Interviewer: The target is bacterial molybdopterin converting factor subunit 1: MKTVTIRYFAVLRERRGLAVEQKTTSCETVRELVDTLIAEHRLGLPSALIRVAIDHEFVDPADPLQEGSELVLIPPVAGG

The starting antibody Fv is: VH: QVQLQESGPGLVKPSQTLSLTCSFSGFSVSTKLQEWGWIRQPSGKGLEWLAYIDFEEIPEYNPSLKSRLTISKDTSKNQVSLKITSVTAADTAVYFCARGLSGTFAYWGQGTLVTVSS VL: DIQMTQSTSSLSASVGDRVTITCRASQRVGNYLAWYQQKPGKAVKLLIYYANKLGSGVPSRFSGSGSGTDYTLTISSLQQEDFATYFCQQDRYFPPTFGQGTKLEIK

Co-folded model of the target and the binder:
């Protein structure tokens, strides 16, 4: 089990109702975590459209989750 | 050094559109993973967050005011702007621009007073 | 929206005093609370983020504590430059919201 911090940008923050939260999870990869968050909180976007940054750098969805990391979730640039 | 400077009209008549501009120096409004925002303070009252625009130009608004707000970014001028439509006396406030990360505002301007009066 | 209440609007103290300013959230905000310093004619300064972490360039006489609904900002030895208004702010819930401020006046 890992504990991570999740920050939401823009429409994700509005849909979640939270700007930030901590989560303890058994997910192994960034992709698995994002899929879980979308399903649990009904965020309404496929994970392929959500970018994730850790330590100010965008990461690969296949990258492993690390204990104590802060993941910033950024929705796609929308036409409206 | 990092500086933010608000520019506004000073006086606006009721029902008109209030337009504000924030100019930045010492960093770019395209800086990755940053948000640019507007906060206001009515006289003798607390601070009220109005809007964000992020590095991808995606806006976000205070739900109580969303129908009247438009935030935009002009990367060529290194500026962020806010418009508030259909103003009333309740919109009289000092308006601050700010830069931050996810709701924490590390850098603020000095503020500009806007008075809505007939 | 989450209400942030600073029950004391004005506080008087002398240079060298230990000063405590309080803030209460209407719901639990955990560690997602910040403190700001506002001086007349100057840009607002971030003092404390994440309830207890010092902002960049902030003197160590400032400290924050609390986790839940009740928070404090402490100035361990008040200086002349600390005459200002202090605001708390939560950033757990959308939208972010601020307290109404506590004005610190030096005797």
């Amino acid at each position: 089990m890992k504990t991570v911090t999740i920050r939401y940008f823009a429409v994700l923050r509005e849909r979640r109702g939270l700007a930030v939260e901590q989560k303890t999870t058994s997910c192994e990869t960034v992709r698995e975590l994002v899929d879980t968050l979308i399903a649990e909180h009904r965020l309404g976007l496929p994970s392929a459209l959500i970018r994730v940054a850790i330590d100010h750098e965008f990461v690969d969805p296949a990258d492993p989750l690390q204990e104590g990391s802060e993941l910033v979730l950024i929705p796609p640039v929308a036409g409206g | 050094q990092v500086q933010l400077q608000e520019s506004g009209p000073g006086l606006v008549k009721p029902s008109q559109t209030l337009s504000l501009t924030c100019s930045f120096s010492g960093f770019s409004v395209s800086t990755k993973l940053q948000e640019w925002g507007w906060i206001r303070q009515p006289s003798g009252k607390g601070l009220e967050w109005l809007a964000y625009i992020d590095f991808e130009e995606i806006p976000e608004y205070n739900p109580s005011l969303k129908s009247r707000l438009t935030i935009s970014k002009d990367t060529s001028k290194n500026q962020v702007s806010l418009k508030i439509t259909s103003v009333t006396a309740a919109d009289t406030a000092v308006y601050f621009c700010a830069r931050g990360l996810s709701g924490t505002f590390a850098y603020w301007g000095q503020g500009t007073l806007v008075t809505v009066s007939s | 929206d989450i209400q942030m209440t600073q029950s004391t609007s004005s506080l008087s103290a002398s240079v060298g005093d230990r000063v405590t300013i309080t803030c209460r959230a209407s719901q639990r905000v955990g560690n997602y609370l910040a403190w700001y310093q506002q001086k007349p004619g100057k840009a607002v300064k971030l003092l404390i983020y994440y309830a207890n972490k010092l902002g960049s360039g902030v003197p160590s006489r400032f400290s924050g504590s609390g986790s839940g609904t009740d928070y404090t900002l402490t100035i361990s030895s008040l200086q002349q430059e600390d005459f200002a208004t202090y605001f708390c702010q939560q950033d757990r819930y959308f939208p972010p919201t601020f307290g109404q401020g506590t004005k610190l006046e030096i005797k």

Designer: All structures and binding effects here are model predictions, not experimental findings.

Interviewer: Numbering each chain sequentially, the first candidate pairs light Y32F with light R92G. Does it bind more strongly than the start?

Designer: No, predicted binding weakens. Light Y32 originally rests against target V20, while light R92 touches target L18 and shares a backbone hydrogen bond with A19. The candidate has no reliable pose, so neither swap can be singled out.

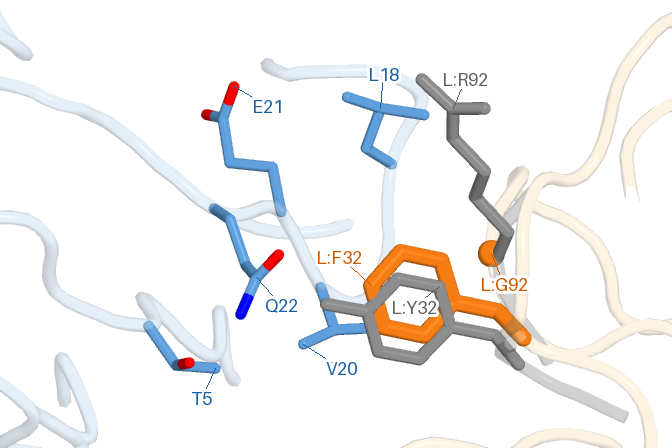
Light Y32F and R92G near target L18, V20 and E21, with old side chains gray, new ones orange and target residues blue. In every panel, a dashed line is a polar contact in that particular model; the discussion ignores those that don't recur across predictions.

Interviewer: Is heavy E35I with heavy E60R a tighter or a looser binder?

Designer: Looser, by prediction. Both glutamates form salt bridges with target R13. No dependable pose emerges, but removing both acids and putting a positive charge near that arginine is plausibly unfavorable.

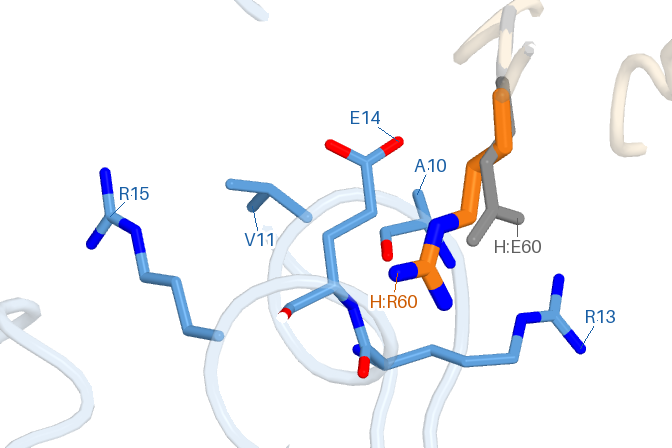
Heavy E60R, laid onto the earlier pose, near target A10, R13 and E14.

Interviewer: Any binding penalty from light Y32F alone?

Designer: None is predicted, and no bonus either. Without its hydroxyl, the ring reaches target T5 and E21 as well as V20. Other contacts shuffle, and heavy E35 loses its bridge to target R13, perhaps offsetting the gains. The start remains the working design.

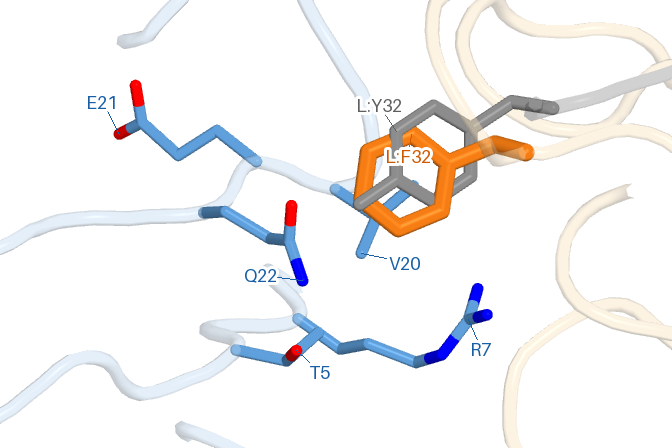
Light Y32F near target T5, V20 and E21.

Interviewer: How would you classify heavy D54Y: affinity-enhancing, affinity-reducing or neutral?

Designer: Strongly affinity-enhancing in the model. In CDR-H2, the aspartate lies against target F9, whereas tyrosine also reaches V72. An aromatic ring probably suits these hydrophobic strand residues better than a charge does. The pose shifts, with light Y50 gaining a hydrogen bond to target Q22 and heavy E35 leaving target F9 and R13. This becomes the working design.

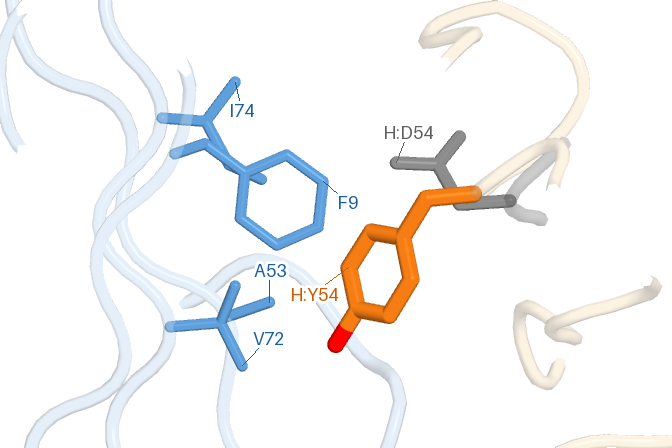
Heavy D54Y near target F9, V72 and I74, with the old binder laid onto the new pose.

Interviewer: Do heavy E60F and light Y32W together bring stronger binding?

Designer: No, computed binding weakens sharply. Heavy E60 pairs with target R13 and hydrogen-bonds to the A10 backbone, which a phenylalanine side chain cannot do. Tryptophan might also crowd target V20, where light Y32 sits. Without a trustworthy pose, the cause stays open.

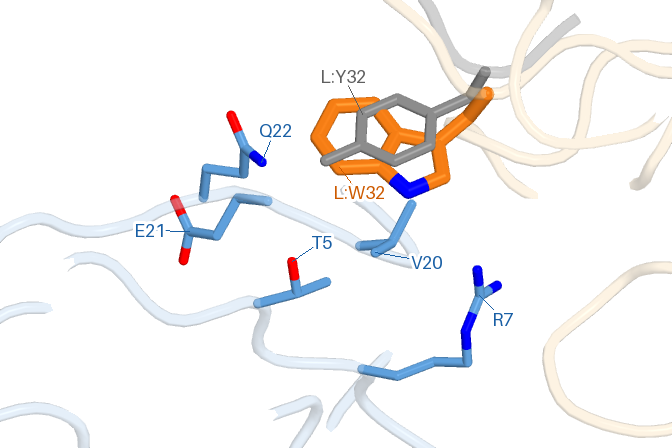
Light Y32W near target T5, V20 and Q22.

Interviewer: Relative to the working design, is light Y93D tighter or looser?

Designer: Far looser, the model says. This CDR-L3 tyrosine leans on target L18. The candidate cannot be placed with confidence, but a small, charged aspartate is presumably a poor partner for leucine.

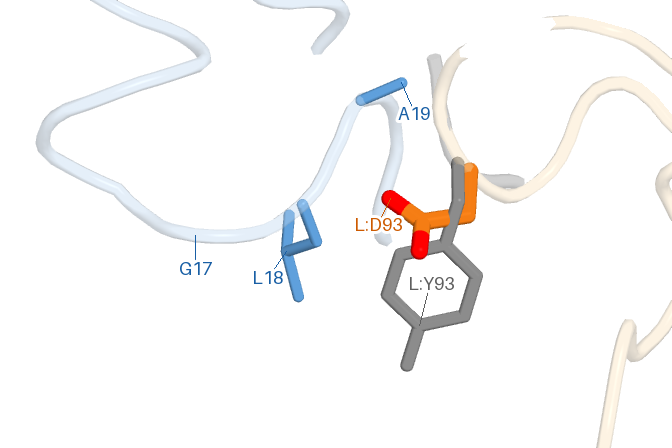
Light Y93D near target G17, L18 and A19.

Interviewer: Does heavy L33W carry a binding penalty?

Designer: Yes, a large predicted one. The CDR-H1 leucine touches target H56, E57 and F58 and hydrogen-bonds to the H56 backbone. Tryptophan trades target E57 for A53, while light Y50 loses its bond to target Q22. The extra bulk may disturb the fit, though the contacts hardly explain so large a drop.

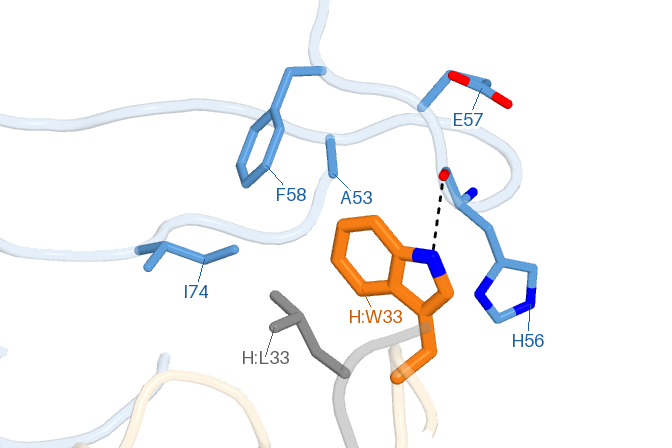
Heavy L33W near target A53, H56 and F58, with the old binder laid onto the new pose.

Interviewer: Is heavy L101H enhancing, reducing or neutral for affinity?

Designer: Neutral, as modelled. This CDR-H3 leucine only grazes target H56, and histidine finds no lasting contact, so little seems at stake. The leucine stays.

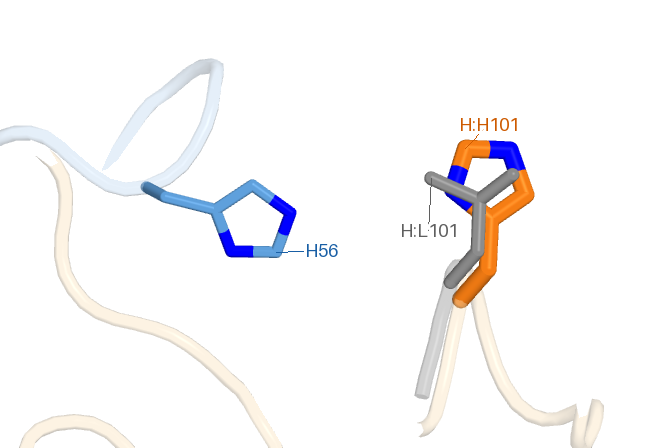
Heavy L101H near target H56.

Interviewer: Does light Y50L strengthen binding?

Designer: No, predicted binding matches the working design. The CDR-L2 tyrosine hydrogen-bonds to target Q22, while leucine has no consistent partner, suggesting that the bond is dispensable here. The swap is not kept.

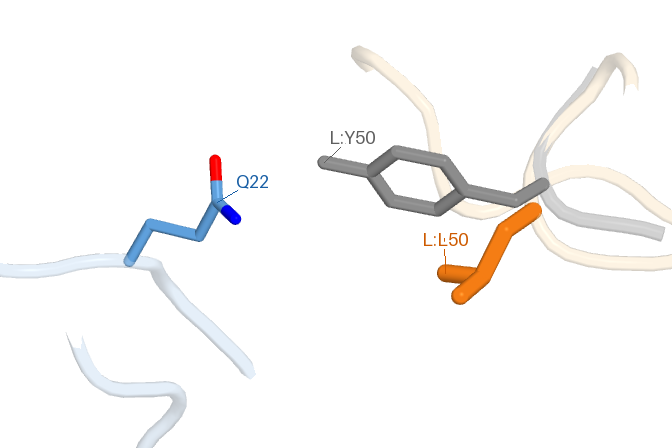
Light Y50L near target Q22.

Interviewer: Is the light R92E candidate tighter or looser?

Designer: Much looser in the prediction. Light R92 shares a backbone hydrogen bond with target A19, and the candidate has no reliable pose. Glutamate could make the same backbone bond, so the trouble may be its charge, possibly repelled by target E21.

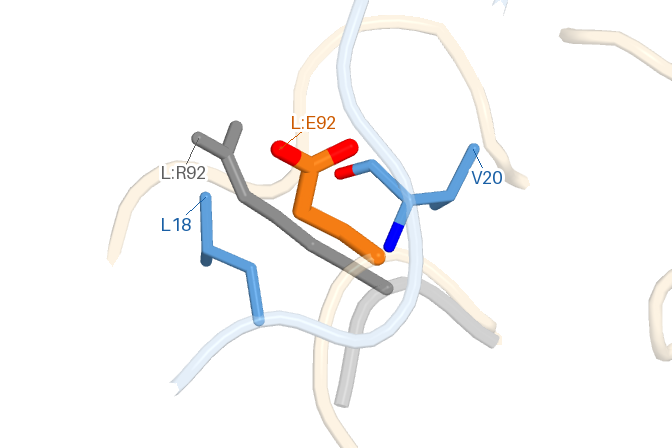
Light R92E near target L18 and V20.

Interviewer: Any penalty from heavy I58D?

Designer: Yes, the model gives a penalty. This CDR-H2 isoleucine nestles against target F9 and I74, while aspartate touches V77 instead. The likely cost is uncovering part of the hydrophobic patch.

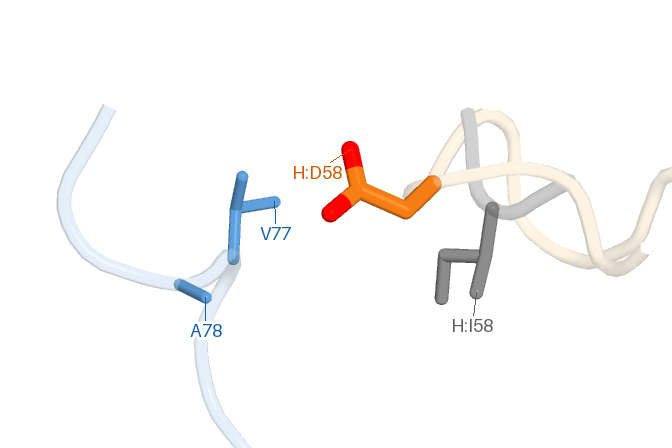
Heavy I58D near target V77 and A78, with the old binder laid onto the new pose.

Interviewer: How does light Y32F classify now that heavy Y54 is present?

Designer: Affinity-enhancing, by prediction. Tyrosine touches only target V20, while phenylalanine spreads across T5, V20, E21 and Q22. Light R92 gains a backbone bond with target V20, and light Y50 switches its hydrogen bond from target Q22 to E70. The same swap is neutral in the starting design, so its value may depend on the shifted pose. It joins the working design.

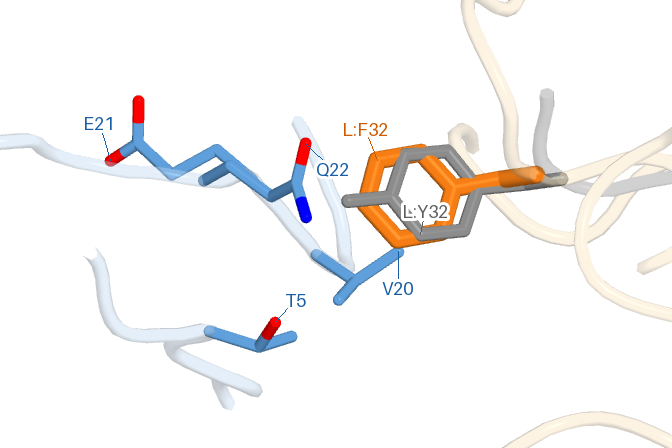
Light Y32F near target T5, V20, E21 and Q22.

Interviewer: Does light N31Q bring about stronger binding?

Designer: No, modelled binding is about the same. In CDR-L1, asparagine just brushes target Q22, while the longer glutamine lies against it and forms a hydrogen bond. That bond may merely replace bonds to water. The asparagine stays.

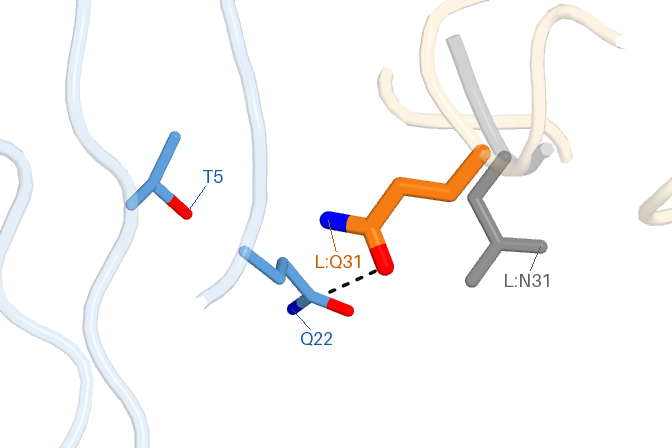
Light N31Q near target T5 and Q22.

Interviewer: Tighter or looser with heavy E60D?

Designer: Neither, as predicted affinity matches the working design. The shorter aspartate loses the hydrogen bond to the backbone of target A10 but keeps the salt bridge with R13, suggesting that charge matters more than reach. The glutamate is retained.

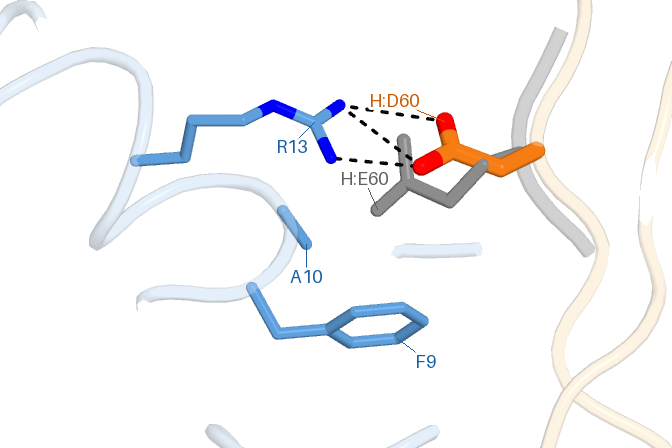
Heavy E60D near target F9, A10 and R13.

Interviewer: Any binding penalty from light D91Y?

Designer: None, it's a predicted bonus. The CDR-L3 aspartate forms a salt bridge with target R7, whereas tyrosine only skims A19 and V20. However, heavy E35 takes over the bridge, heavy S102 moves its hydrogen bonding from target R7 to E70, and light Y50 returns to target Q22. Although light F32 loses target T5, this rearrangement may explain the gain. The swap is carried forward.

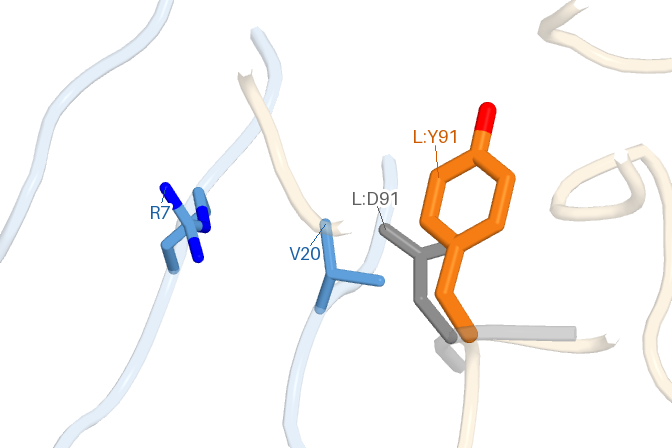
Light D91Y near target R7 and V20.

Interviewer: How would you classify heavy F55N combined with light R92Y?

Designer: Affinity-enhancing, as computed. Heavy F55 lies against target F58 and I74, while asparagine scarcely reaches F58. Light R92 makes backbone bonds with target A19 and V20. Tyrosine keeps the A19 bond and settles against target L18, V20 and E21, and light F32 regains target T5. The added light-chain packing may outweigh the heavy-chain loss, but neither swap is assessed alone. Both are kept.

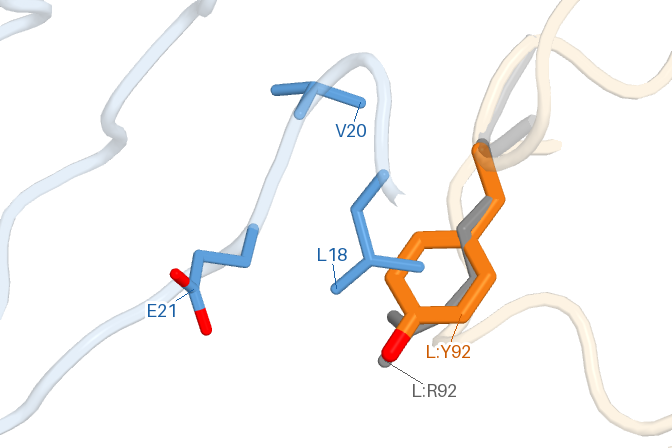
Light R92Y near target L18, V20 and E21.

Interviewer: Which candidate ranks best overall?

Designer: That one, which carries heavy D54Y and F55N with light Y32F, D91Y and R92Y. It has a confidently modelled interface and is predicted to bind far better than the start. Its sequence is: VH: QVQLQESGPGLVKPSQTLSLTCSFSGFSVSTKLQEWGWIRQPSGKGLEWLAYIYNEEIPEYNPSLKSRLTISKDTSKNQVSLKITSVTAADTAVYFCARGLSGTFAYWGQGTLVTVSS VL: DIQMTQSTSSLSASVGDRVTITCRASQRVGNFLAWYQQKPGKAVKLLIYYANKLGSGVPSRFSGSGSGTDYTLTISSLQQEDFATYFCQQYYYFPPTFGQGTKLEIK

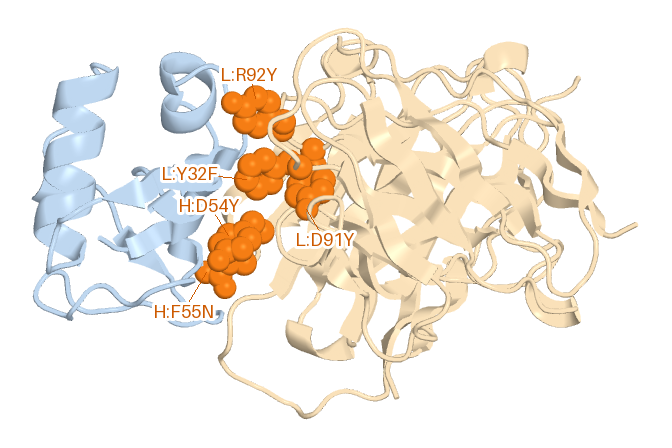
The whole final complex, with the target pale blue, the binder pale orange and side chains that differ from the start as orange spheres.

Interviewer: What does this target want from a binder?

Designer: The predictions favor covering two largely hydrophobic areas. Target F9, V72 and I74 suit an aromatic ring at heavy 54 and a nonpolar side chain at heavy 58, with leucine at heavy 33 against target H56 and F58. The area around target L18 and V20 suits phenylalanine at light 32, once heavy Y54 is present, and tyrosines at light 91 and 93. Tyrosine also fits at light 92, though the evidence comes from a paired swap.

They also favor acidic partners for the target's arginines: glutamate or aspartate at heavy 60 for R13 and, in the final pose, heavy E35 for R7. Hydrogen bonds to target Q22 appear to add little. The changes they disfavor are acids at heavy 54 and 58 or light 91, 92 and 93, and the bulk of tryptophan at heavy 33.